Interviewer: The target is a response regulator receiver protein from Alphaproteobacteria: MRLERLAYVDDDPDIREIARFALVELGGLDVRCWSGGAAFLAAAHDAWMPQMVLLDLGMPGLSGAEVVAAMRRDPTLRTVPVLVLTAVPDPARAVEGLGGVAGWLAKPFDPLRLAAAVRAVWVGREAQ

The starting nanobody, numbered sequentially along its chain, is: QVQLVESGGGLVQAGGSLRLSCAASGSINDRRITGWYRQAPGKQRELVAAIFKFGFTLYADSVKGRFTISRDNAKNTVYLQMNSLKPGDTAVYYCNLYRSVNNEDEEYWGQGTQVTVSS

Predicted starting complex, target first:
């Protein structure tokens, strides 16, 4: 199944705009953004269901682990893969505590390469 | 609602310079991203450069260091300064305005201006 619908969760409005340009205009994806984990989790995902969630770990409020855990308890979101965005020095260690994430990408990201990187994770997920 | 008109194209010798202009007939307020794309015959349209509301800029690898995108909000105009032009830069250049509001996207394209770089 081809990746088409992507949720992007990040509290920084400027980074959200750059990411939408990169993923929608340059990458051709159907992207919806949320300003935080709580807003994403509160949304009704009935008319538009993400195939993957790109989740910024650097947000105030709910931690990345709390967002993933909440997704796994939600019948509509429990199987949706999560790709983590992080600027921490050791991203692999940071994501080890996050049950069932599909991978991670470093921040800052290159807007010209973001869509290809996301698609590579999607394809690699299916190969497993 | 928004019309984009490109100008400044033409024929130029390799190593020369051109400045493209993109005039907008509406406000290009702080929620807009303006970009330049190009399309050579038989090729897909590709991004050349983009400028964001706070001055963040992007350049394709093929033009980095040679082209500069800039914006004059008072004139409602975006510019592309093209230096050290090469025959491979020959294409129709299009101005694009992209706006994203509340998970809805709007996009506007100019008619294009031809740039031809002779060797």
């Amino acid at each position: 199944m081809r990746l088409e619908r992507l949720a992007y969760v990040d509290d920084d409005p400027d980074i959200r705009e750059i990411a939408r340009f990169a993923l929608v205009e340059l990458g051709g994806l159907d992207v919806r953004c949320w300003s935080g984990g709580a807003a994403f989790l509160a949304a009704a995902h009935d008319a538009w269901m993400p195939q993957m969630v790109l989740l910024d770990l650097g947000m105030p409020g709910l931690s990345g682990a709390e967002v993933v855990a909440a997704m796994r308890r939600d019948p509509t979101l429990r199987t949706v893969p999560v790709l983590v965005l992080t600027a921490v020095p050791d991203p692999a260690r940071a994501v080890e505590g996050l049950g069932g994430v599909a991978g991670w990408l470093a921040k800052p990201f290159d807007p010209l390469r973001l869509a290809a990187a996301v698609r590579a994770v999607w394809v690699g997920r299916e190969a497993q | 609602q928004v019309q984009l008109v490109e100008s400044g194209g033409g024929l130029v010798q390799a190593g020369g310079s051109l400045r493209l202009s993109c005039a907008a007939s509406g406000s290009i307020n702080d929620r807009r991203i303006t970009g330049w794309y190009r399309q050579a015959p038989g090729k897909q349209r590709e991004l050349v450069a983009a400028i964001f509301k706070f001055g963040f800029t992007l350049y394709a690898d093929s033009v980095k260091g040679r082209f500069t995108i800039s914006r004059d909000n008072a004139k409602n105009t975006v510019y592309l300064q093209m230096n050290s032009l090469k025959p491979g830069d020959t294409a129709v250049y299009y101005c694009n305005l992209y706006r994203s509001v509340n998970n809805e996207d709007e996009e506007y394209w100019g008619q294009g201006t031809q740039v031809t770089v002779s060797s």

Designer: Every structure and outcome here is a computed prediction, with no experiment to confirm it.

Interviewer: The first step pairs Ala50→Ser in the binder's CDR2 with Asn96→Thr in CDR3. Is that better, worse or the same?

Designer: Worse, by prediction. Ala50 rests against target Phe21, while Asn96 only grazes target Glu25. The variant has no reliable placement. A hydroxyl may suit that aromatic surface poorly, but the two replacements cannot be separated.

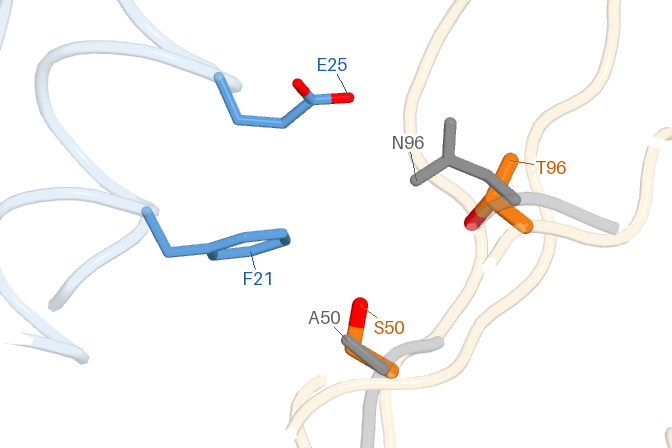
Ala50→Ser and Asn96→Thr near target Phe21 and Glu25, with old side chains gray, new ones orange and target residues blue. Dashes in these pictures mark polar contacts in a single prediction; the description keeps to bonds found in a majority of the models.

Interviewer: Do Phe52→Asn in CDR2, plus Tyr98→Glu and Glu104→Asp in CDR3, make the binder less effective?

Designer: Yes, it is predicted to be less effective. Phe52 covers target Glu17, Ile18 and Phe21, Tyr98 meets target Phe21 and Glu25, and Glu104 hardly reaches target Arg20. The new pose is uncertain, though removing two rings plausibly costs packing.

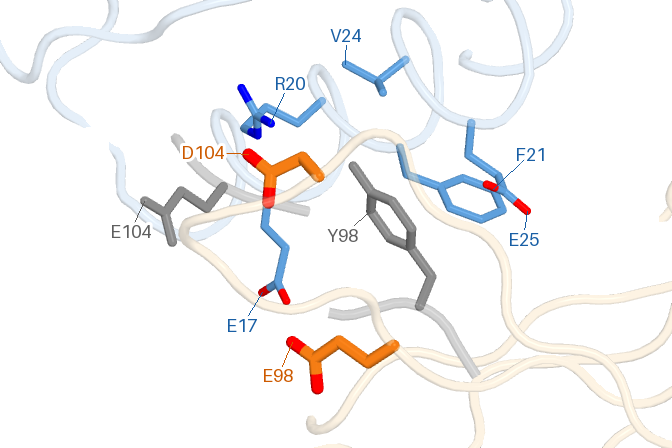
Tyr98→Glu and Glu104→Asp, laid onto the earlier pose, near target Arg20, Phe21 and Glu25.

Interviewer: Does Ser100→Lys in CDR3 undermine what the starting design does well?

Designer: Yes, it undermines predicted binding. Ser100 hydrogen-bonds to target Arg20 and packs against it. No dependable pose emerges with lysine, whose long, positive side chain is probably unwelcome beside an arginine.

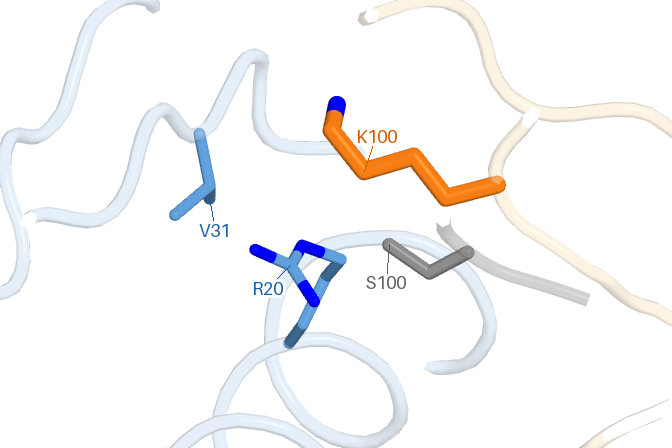
Ser100→Lys near target Arg20 and Val31.

Interviewer: What's the likely effect of Ala50→Thr?

Designer: Likely a loss in binding, so the starting design remains the current lead. Alanine's methyl group fits against target Phe21. Threonine may be too bulky or too polar there, although the variant cannot be placed with confidence.

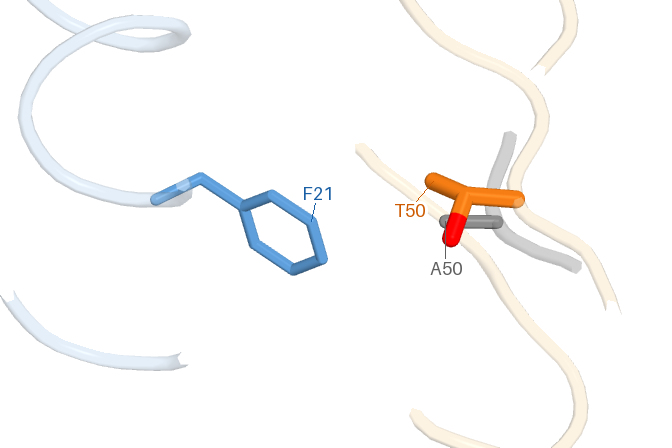
Ala50→Thr beside target Phe21.

Interviewer: How do Ser100→Thr and Glu107→Arg, both in CDR3, compare with the current lead?

Designer: Better in the prediction, and both carry forward. Threonine keeps serine's hydrogen bond and packing with target Arg20. Glu107 puts a negative charge near target Glu25, whereas Arg107 packs against that residue and forms a salt bridge. Turning repulsion into attraction is a plausible explanation, though neither replacement is tested alone.

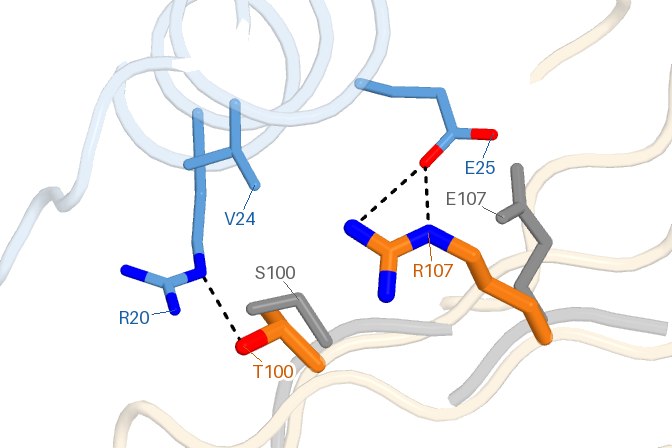
Ser100→Thr and Glu107→Arg near target Arg20, Val24 and Glu25.

Interviewer: Does Arg32→Gly in CDR1 render the binder less effective?

Designer: No, it is modelled as more effective and becomes the current lead. The binder's Arg32 has no consistent partner on the target, and glycine only brushes target Glu17. The contacts do not explain the gain.

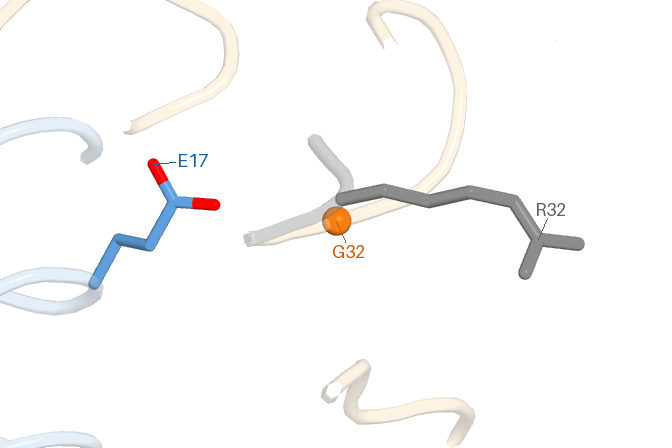
The binder's Arg32→Gly near target Glu17.

Interviewer: Do Phe52→Leu and Lys53→Glu in CDR2 undermine the current lead?

Designer: Yes, predicted binding falls sharply, and no trustworthy pose remains. Leucine lacks the ring that spans target Glu17, Ile18 and Phe21. Lys53 just reaches target Glu17, so glutamate there could bring like charges together. Either replacement, or both, could be responsible.

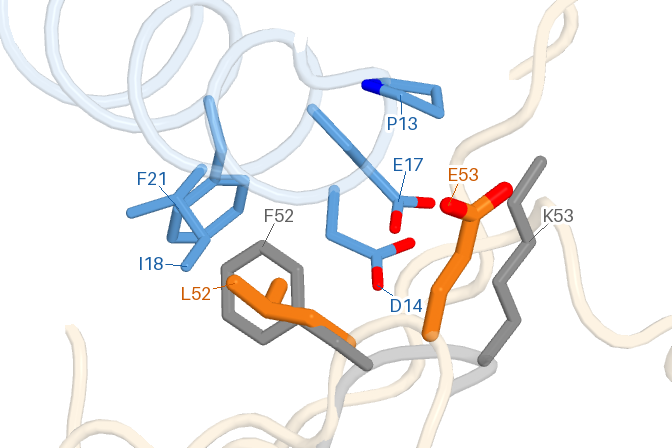
Phe52→Leu and Lys53→Glu, laid onto the earlier pose, near target Asp14, Glu17, Ile18 and Phe21.

Interviewer: What should we expect from Phe56→Met in CDR2?

Designer: Likely a loss in binding. Phe56 lies against target Ile18 and Pro111, and methionine keeps only the proline. Binder Ala50 and Leu58 also leave target Phe21, and Phe52 leaves target Glu17. New contacts, including a salt bridge from Lys53 to target Asp14, apparently do not compensate. The rigid ring may support the surrounding packing better than a flexible chain.

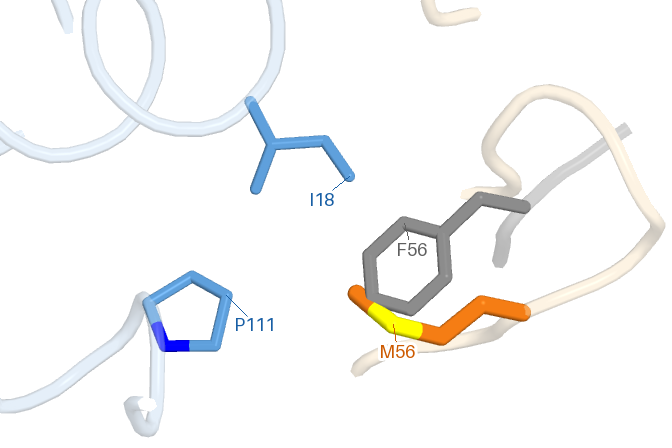
Phe56→Met near target Ile18 and Pro111.

Interviewer: Is Lys53→Ser better, worse or the same?

Designer: Better, as computed, and it joins the current lead. Where lysine merely skims target Glu17, serine hydrogen-bonds to it through both backbone and side chain. A short polar residue seems to fit closely enough to outweigh Phe56 leaving target Pro111 and binder Asp105 nearing the like-charged target Glu25.

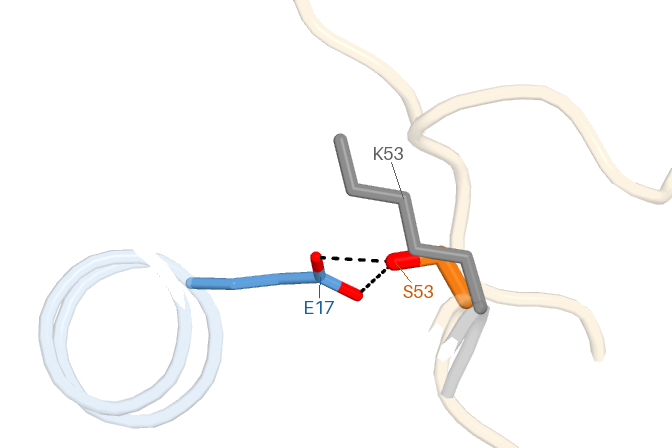
Lys53→Ser beside target Glu17.

Interviewer: Do Arg31→Tyr in CDR1 and Arg107→Leu make the binder less effective?

Designer: Yes, less effective in the prediction. Neither residue at binder position 31 holds a steady contact here. Leu107 gives up the salt bridge to target Glu25, although framework Tyr37 gains a hydrogen bond to it. Hydrogen bonds from Ser53 to target Glu17 and from Tyr98 to target Arg20 also disappear. The lost charge pair may matter, but this step does not isolate it.

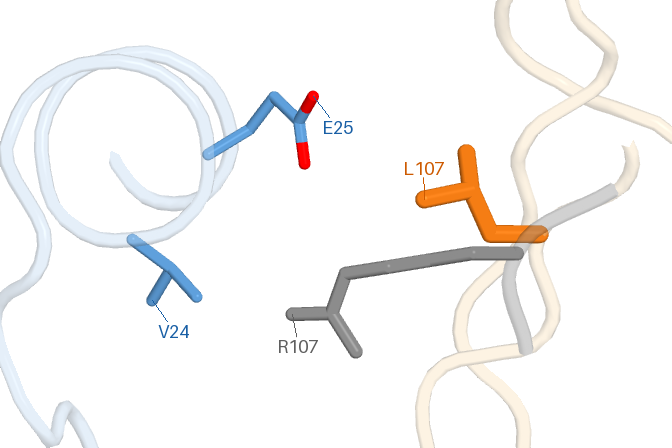
Arg107→Leu near target Val24 and Glu25.

Interviewer: Do Ser53→Tyr, Phe54→Tyr and Tyr59→Lys, all in CDR2, undermine the current lead?

Designer: Yes, the predicted loss is large. In the current lead, Ser53 bonds to target Glu17, Phe54 contacts target Asp14, Glu17 and Ile18, and Tyr59 grazes target Leu112. Added bulk might crowd the target's helix, but with combined replacements and an unresolved pose, the cause stays open.

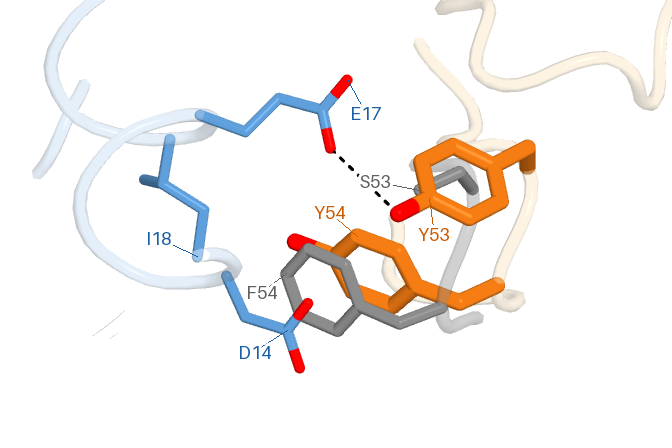
Ser53→Tyr and Phe54→Tyr near target Asp14, Glu17 and Ile18.

Interviewer: What's the likely effect of Gly32→Asn?

Designer: Likely a gain in binding, and it carries forward. Asparagine, like glycine, scarcely touches target Glu17. Elsewhere, binder Arg31 now rests on target Pro13, and Phe56 regains target Pro111. The benefit may therefore be indirect, perhaps through the shape of CDR1.

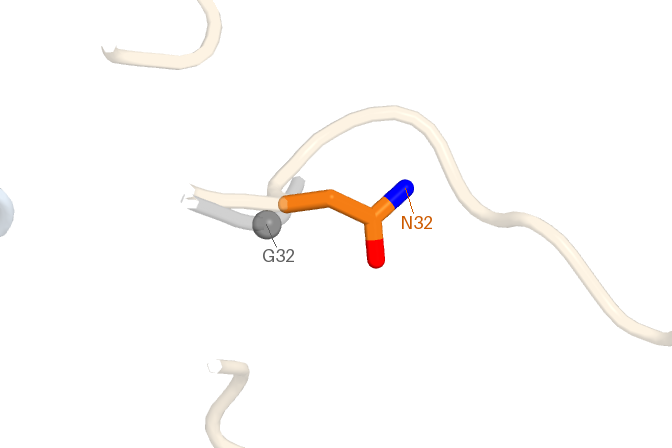
Gly32→Asn, with no target residue close enough to be drawn.

Interviewer: How does a variant with Ile33→Val in CDR1, Phe54→Asn and Tyr98→Phe compare?

Designer: It is predicted to be better and becomes the current lead. Val33 keeps isoleucine's contacts with target Glu17 and Phe21. Asn54 retains only target Asp14. Phe98 still meets target Phe21 and Glu25, but lacks the hydroxyl that bonds to target Arg20. Leu58 also leaves target Phe21. These thinner contacts do not explain the gain, and no single replacement earns the credit.

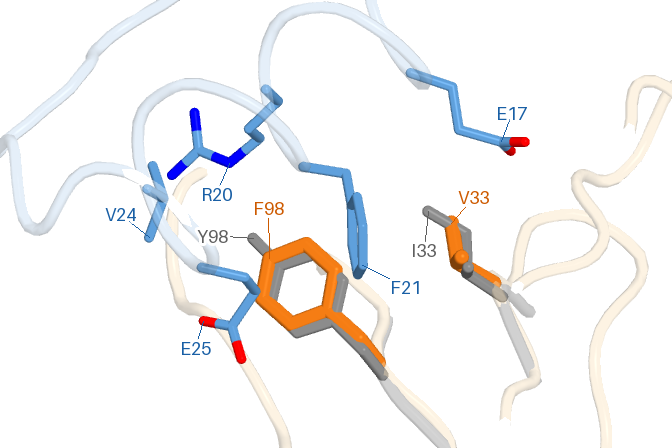
Tyr98→Phe and Ile33→Val near target Glu17, Arg20, Phe21 and Glu25.

Interviewer: Does Leu58→Phe in CDR2 render the binder less effective?

Designer: Yes, it is expected to bind less well. Leucine sits against Pro111 and Leu112 in a target loop. Phenylalanine keeps both and adds target Asp110. A bulky nonpolar ring may sit poorly by that carboxylate, but the contacts give no clear reason.

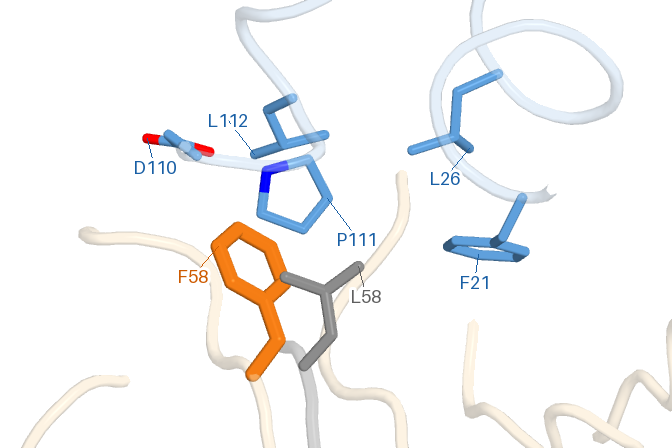
Leu58→Phe near target Asp110, Pro111 and Leu112.

Interviewer: Does Phe98→His undermine what the current lead does well?

Designer: No, it roughly keeps pace in the prediction, so Phe98 stays. Histidine loses target Phe21 but remains against target Glu25 and adds a hydrogen bond to it. Binder Asn103 gains hydrogen bonds to target Arg20, while Asp105 approaches the like-charged target Glu25. Gains and losses may cancel.

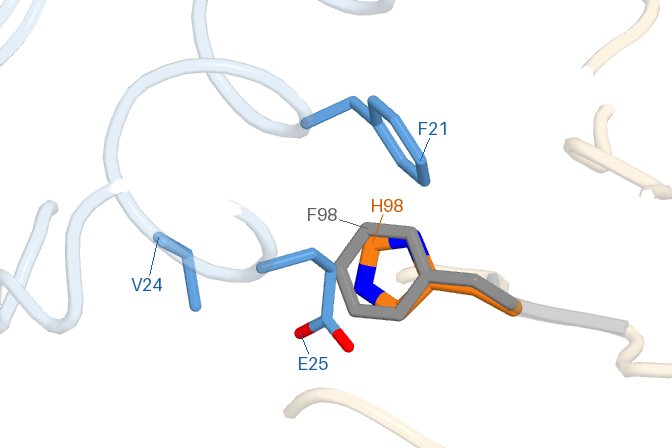
Phe98→His near target Phe21, Val24 and Glu25.

Interviewer: What is Ser53→Arg likely to do?

Designer: Likely weaken binding. Arginine keeps the backbone hydrogen bond to target Glu17 and adds a salt bridge to target Asp14, but loses serine's side-chain bond. Meanwhile, binder Arg31 loses its packing on target Pro13 and its salt bridges to target Asp14 and Glu17. The two arginines may compete for one acidic patch.

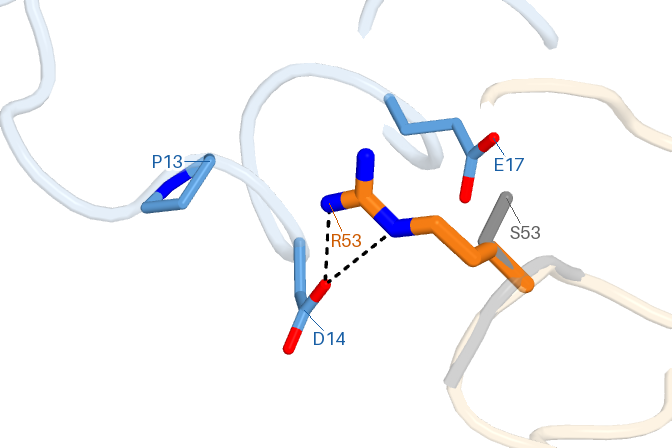
Ser53→Arg near target Pro13, Asp14 and Glu17.

Interviewer: Is Phe52→Trp better, worse or the same?

Designer: Worse, as modelled. Tryptophan holds target Ile18 and Phe21 but loses target Glu17. That glutamate also loses Val33's packing and Ser53's backbone bond, and Ala50 comes off target Phe21. The larger ring seems to displace its neighbours.

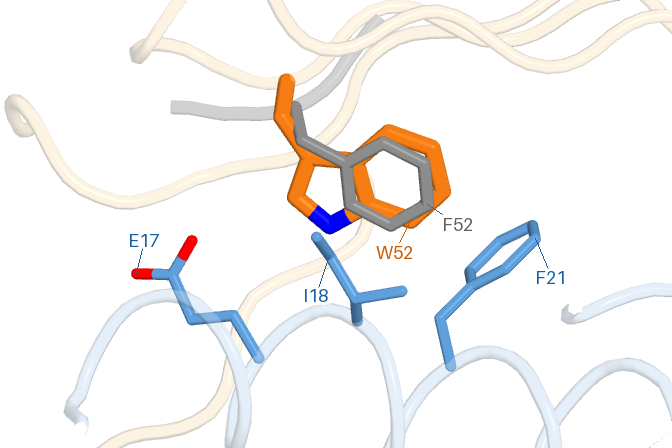
Phe52→Trp near target Glu17, Ile18 and Phe21.

Interviewer: Does Arg31→Tyr on its own make the binder less effective?

Designer: Yes, far less effective by prediction. Unlike at the earlier step with this replacement, Arg31 now packs against target Pro13 and pairs with target Asp14 and Glu17. Uncharged tyrosine makes no lasting contact, and target Glu17 also loses Val33's packing and Ser53's backbone bond. New hydrogen bonds from Asn32 to target Glu17 and from Asn54 to target Asp14 apparently cannot make up the difference.

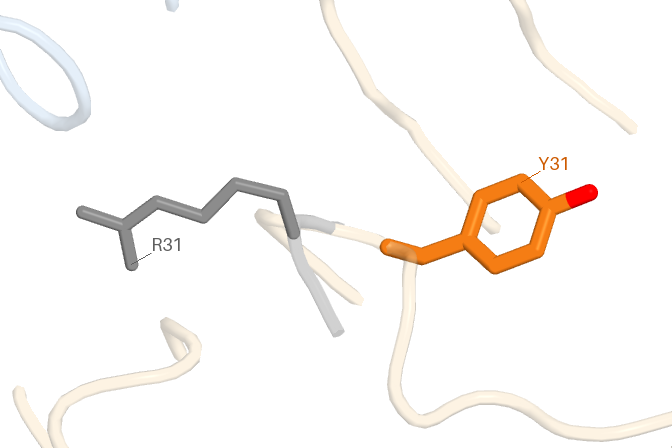
Arg31→Tyr, with the old binder laid onto the new pose and no target residue close enough to be drawn.

Interviewer: Which design comes out best overall?

Designer: The one carrying Arg32→Asn, Ile33→Val, Lys53→Ser, Phe54→Asn, Tyr98→Phe, Ser100→Thr and Glu107→Arg. It is predicted to bind far better than the start, with a confidently modelled interface.

Its sequence is: QVQLVESGGGLVQAGGSLRLSCAASGSINDRNVTGWYRQAPGKQRELVAAIFSNGFTLYADSVKGRFTISRDNAKNTVYLQMNSLKPGDTAVYYCNLFRTVNNEDERYWGQGTQVTVSS

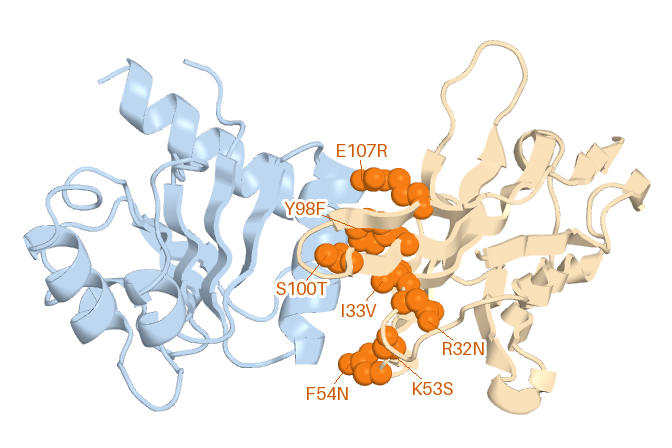
The whole final complex, with the target pale blue, the binder pale orange and side chains that differ from the start as orange spheres.

Interviewer: What does this target want from a binder?

Designer: The predictions favor closely fitted nonpolar side chains around target Ile18 and Phe21, supplied by binder Val33, Leu47, Ala50, Phe52, Phe56 and Phe98, although histidine does about as well at 98. Binder Leu58 covers the target loop at Pro111 and Leu112.

Around that core, they favor complementary charges: binder Arg31 against target Asp14 and Glu17, Arg107 against target Glu25, Asp105 against target Arg20, and Asp61 against target Arg113. The last two pairs appear in the modelled interface but are untested by replacement. Small hydroxyl side chains suit binder positions 53 and 100, bonding to target Glu17 and Arg20 respectively, and asparagine is preferred at binder position 32.

In the binder, the predictions argue against threonine at 50, tryptophan at 52, methionine at 56, phenylalanine at 58, long positive side chains at 53 or 100, and removing Arg31 once it engages the target. They favor judging each new contact by what its neighbours lose.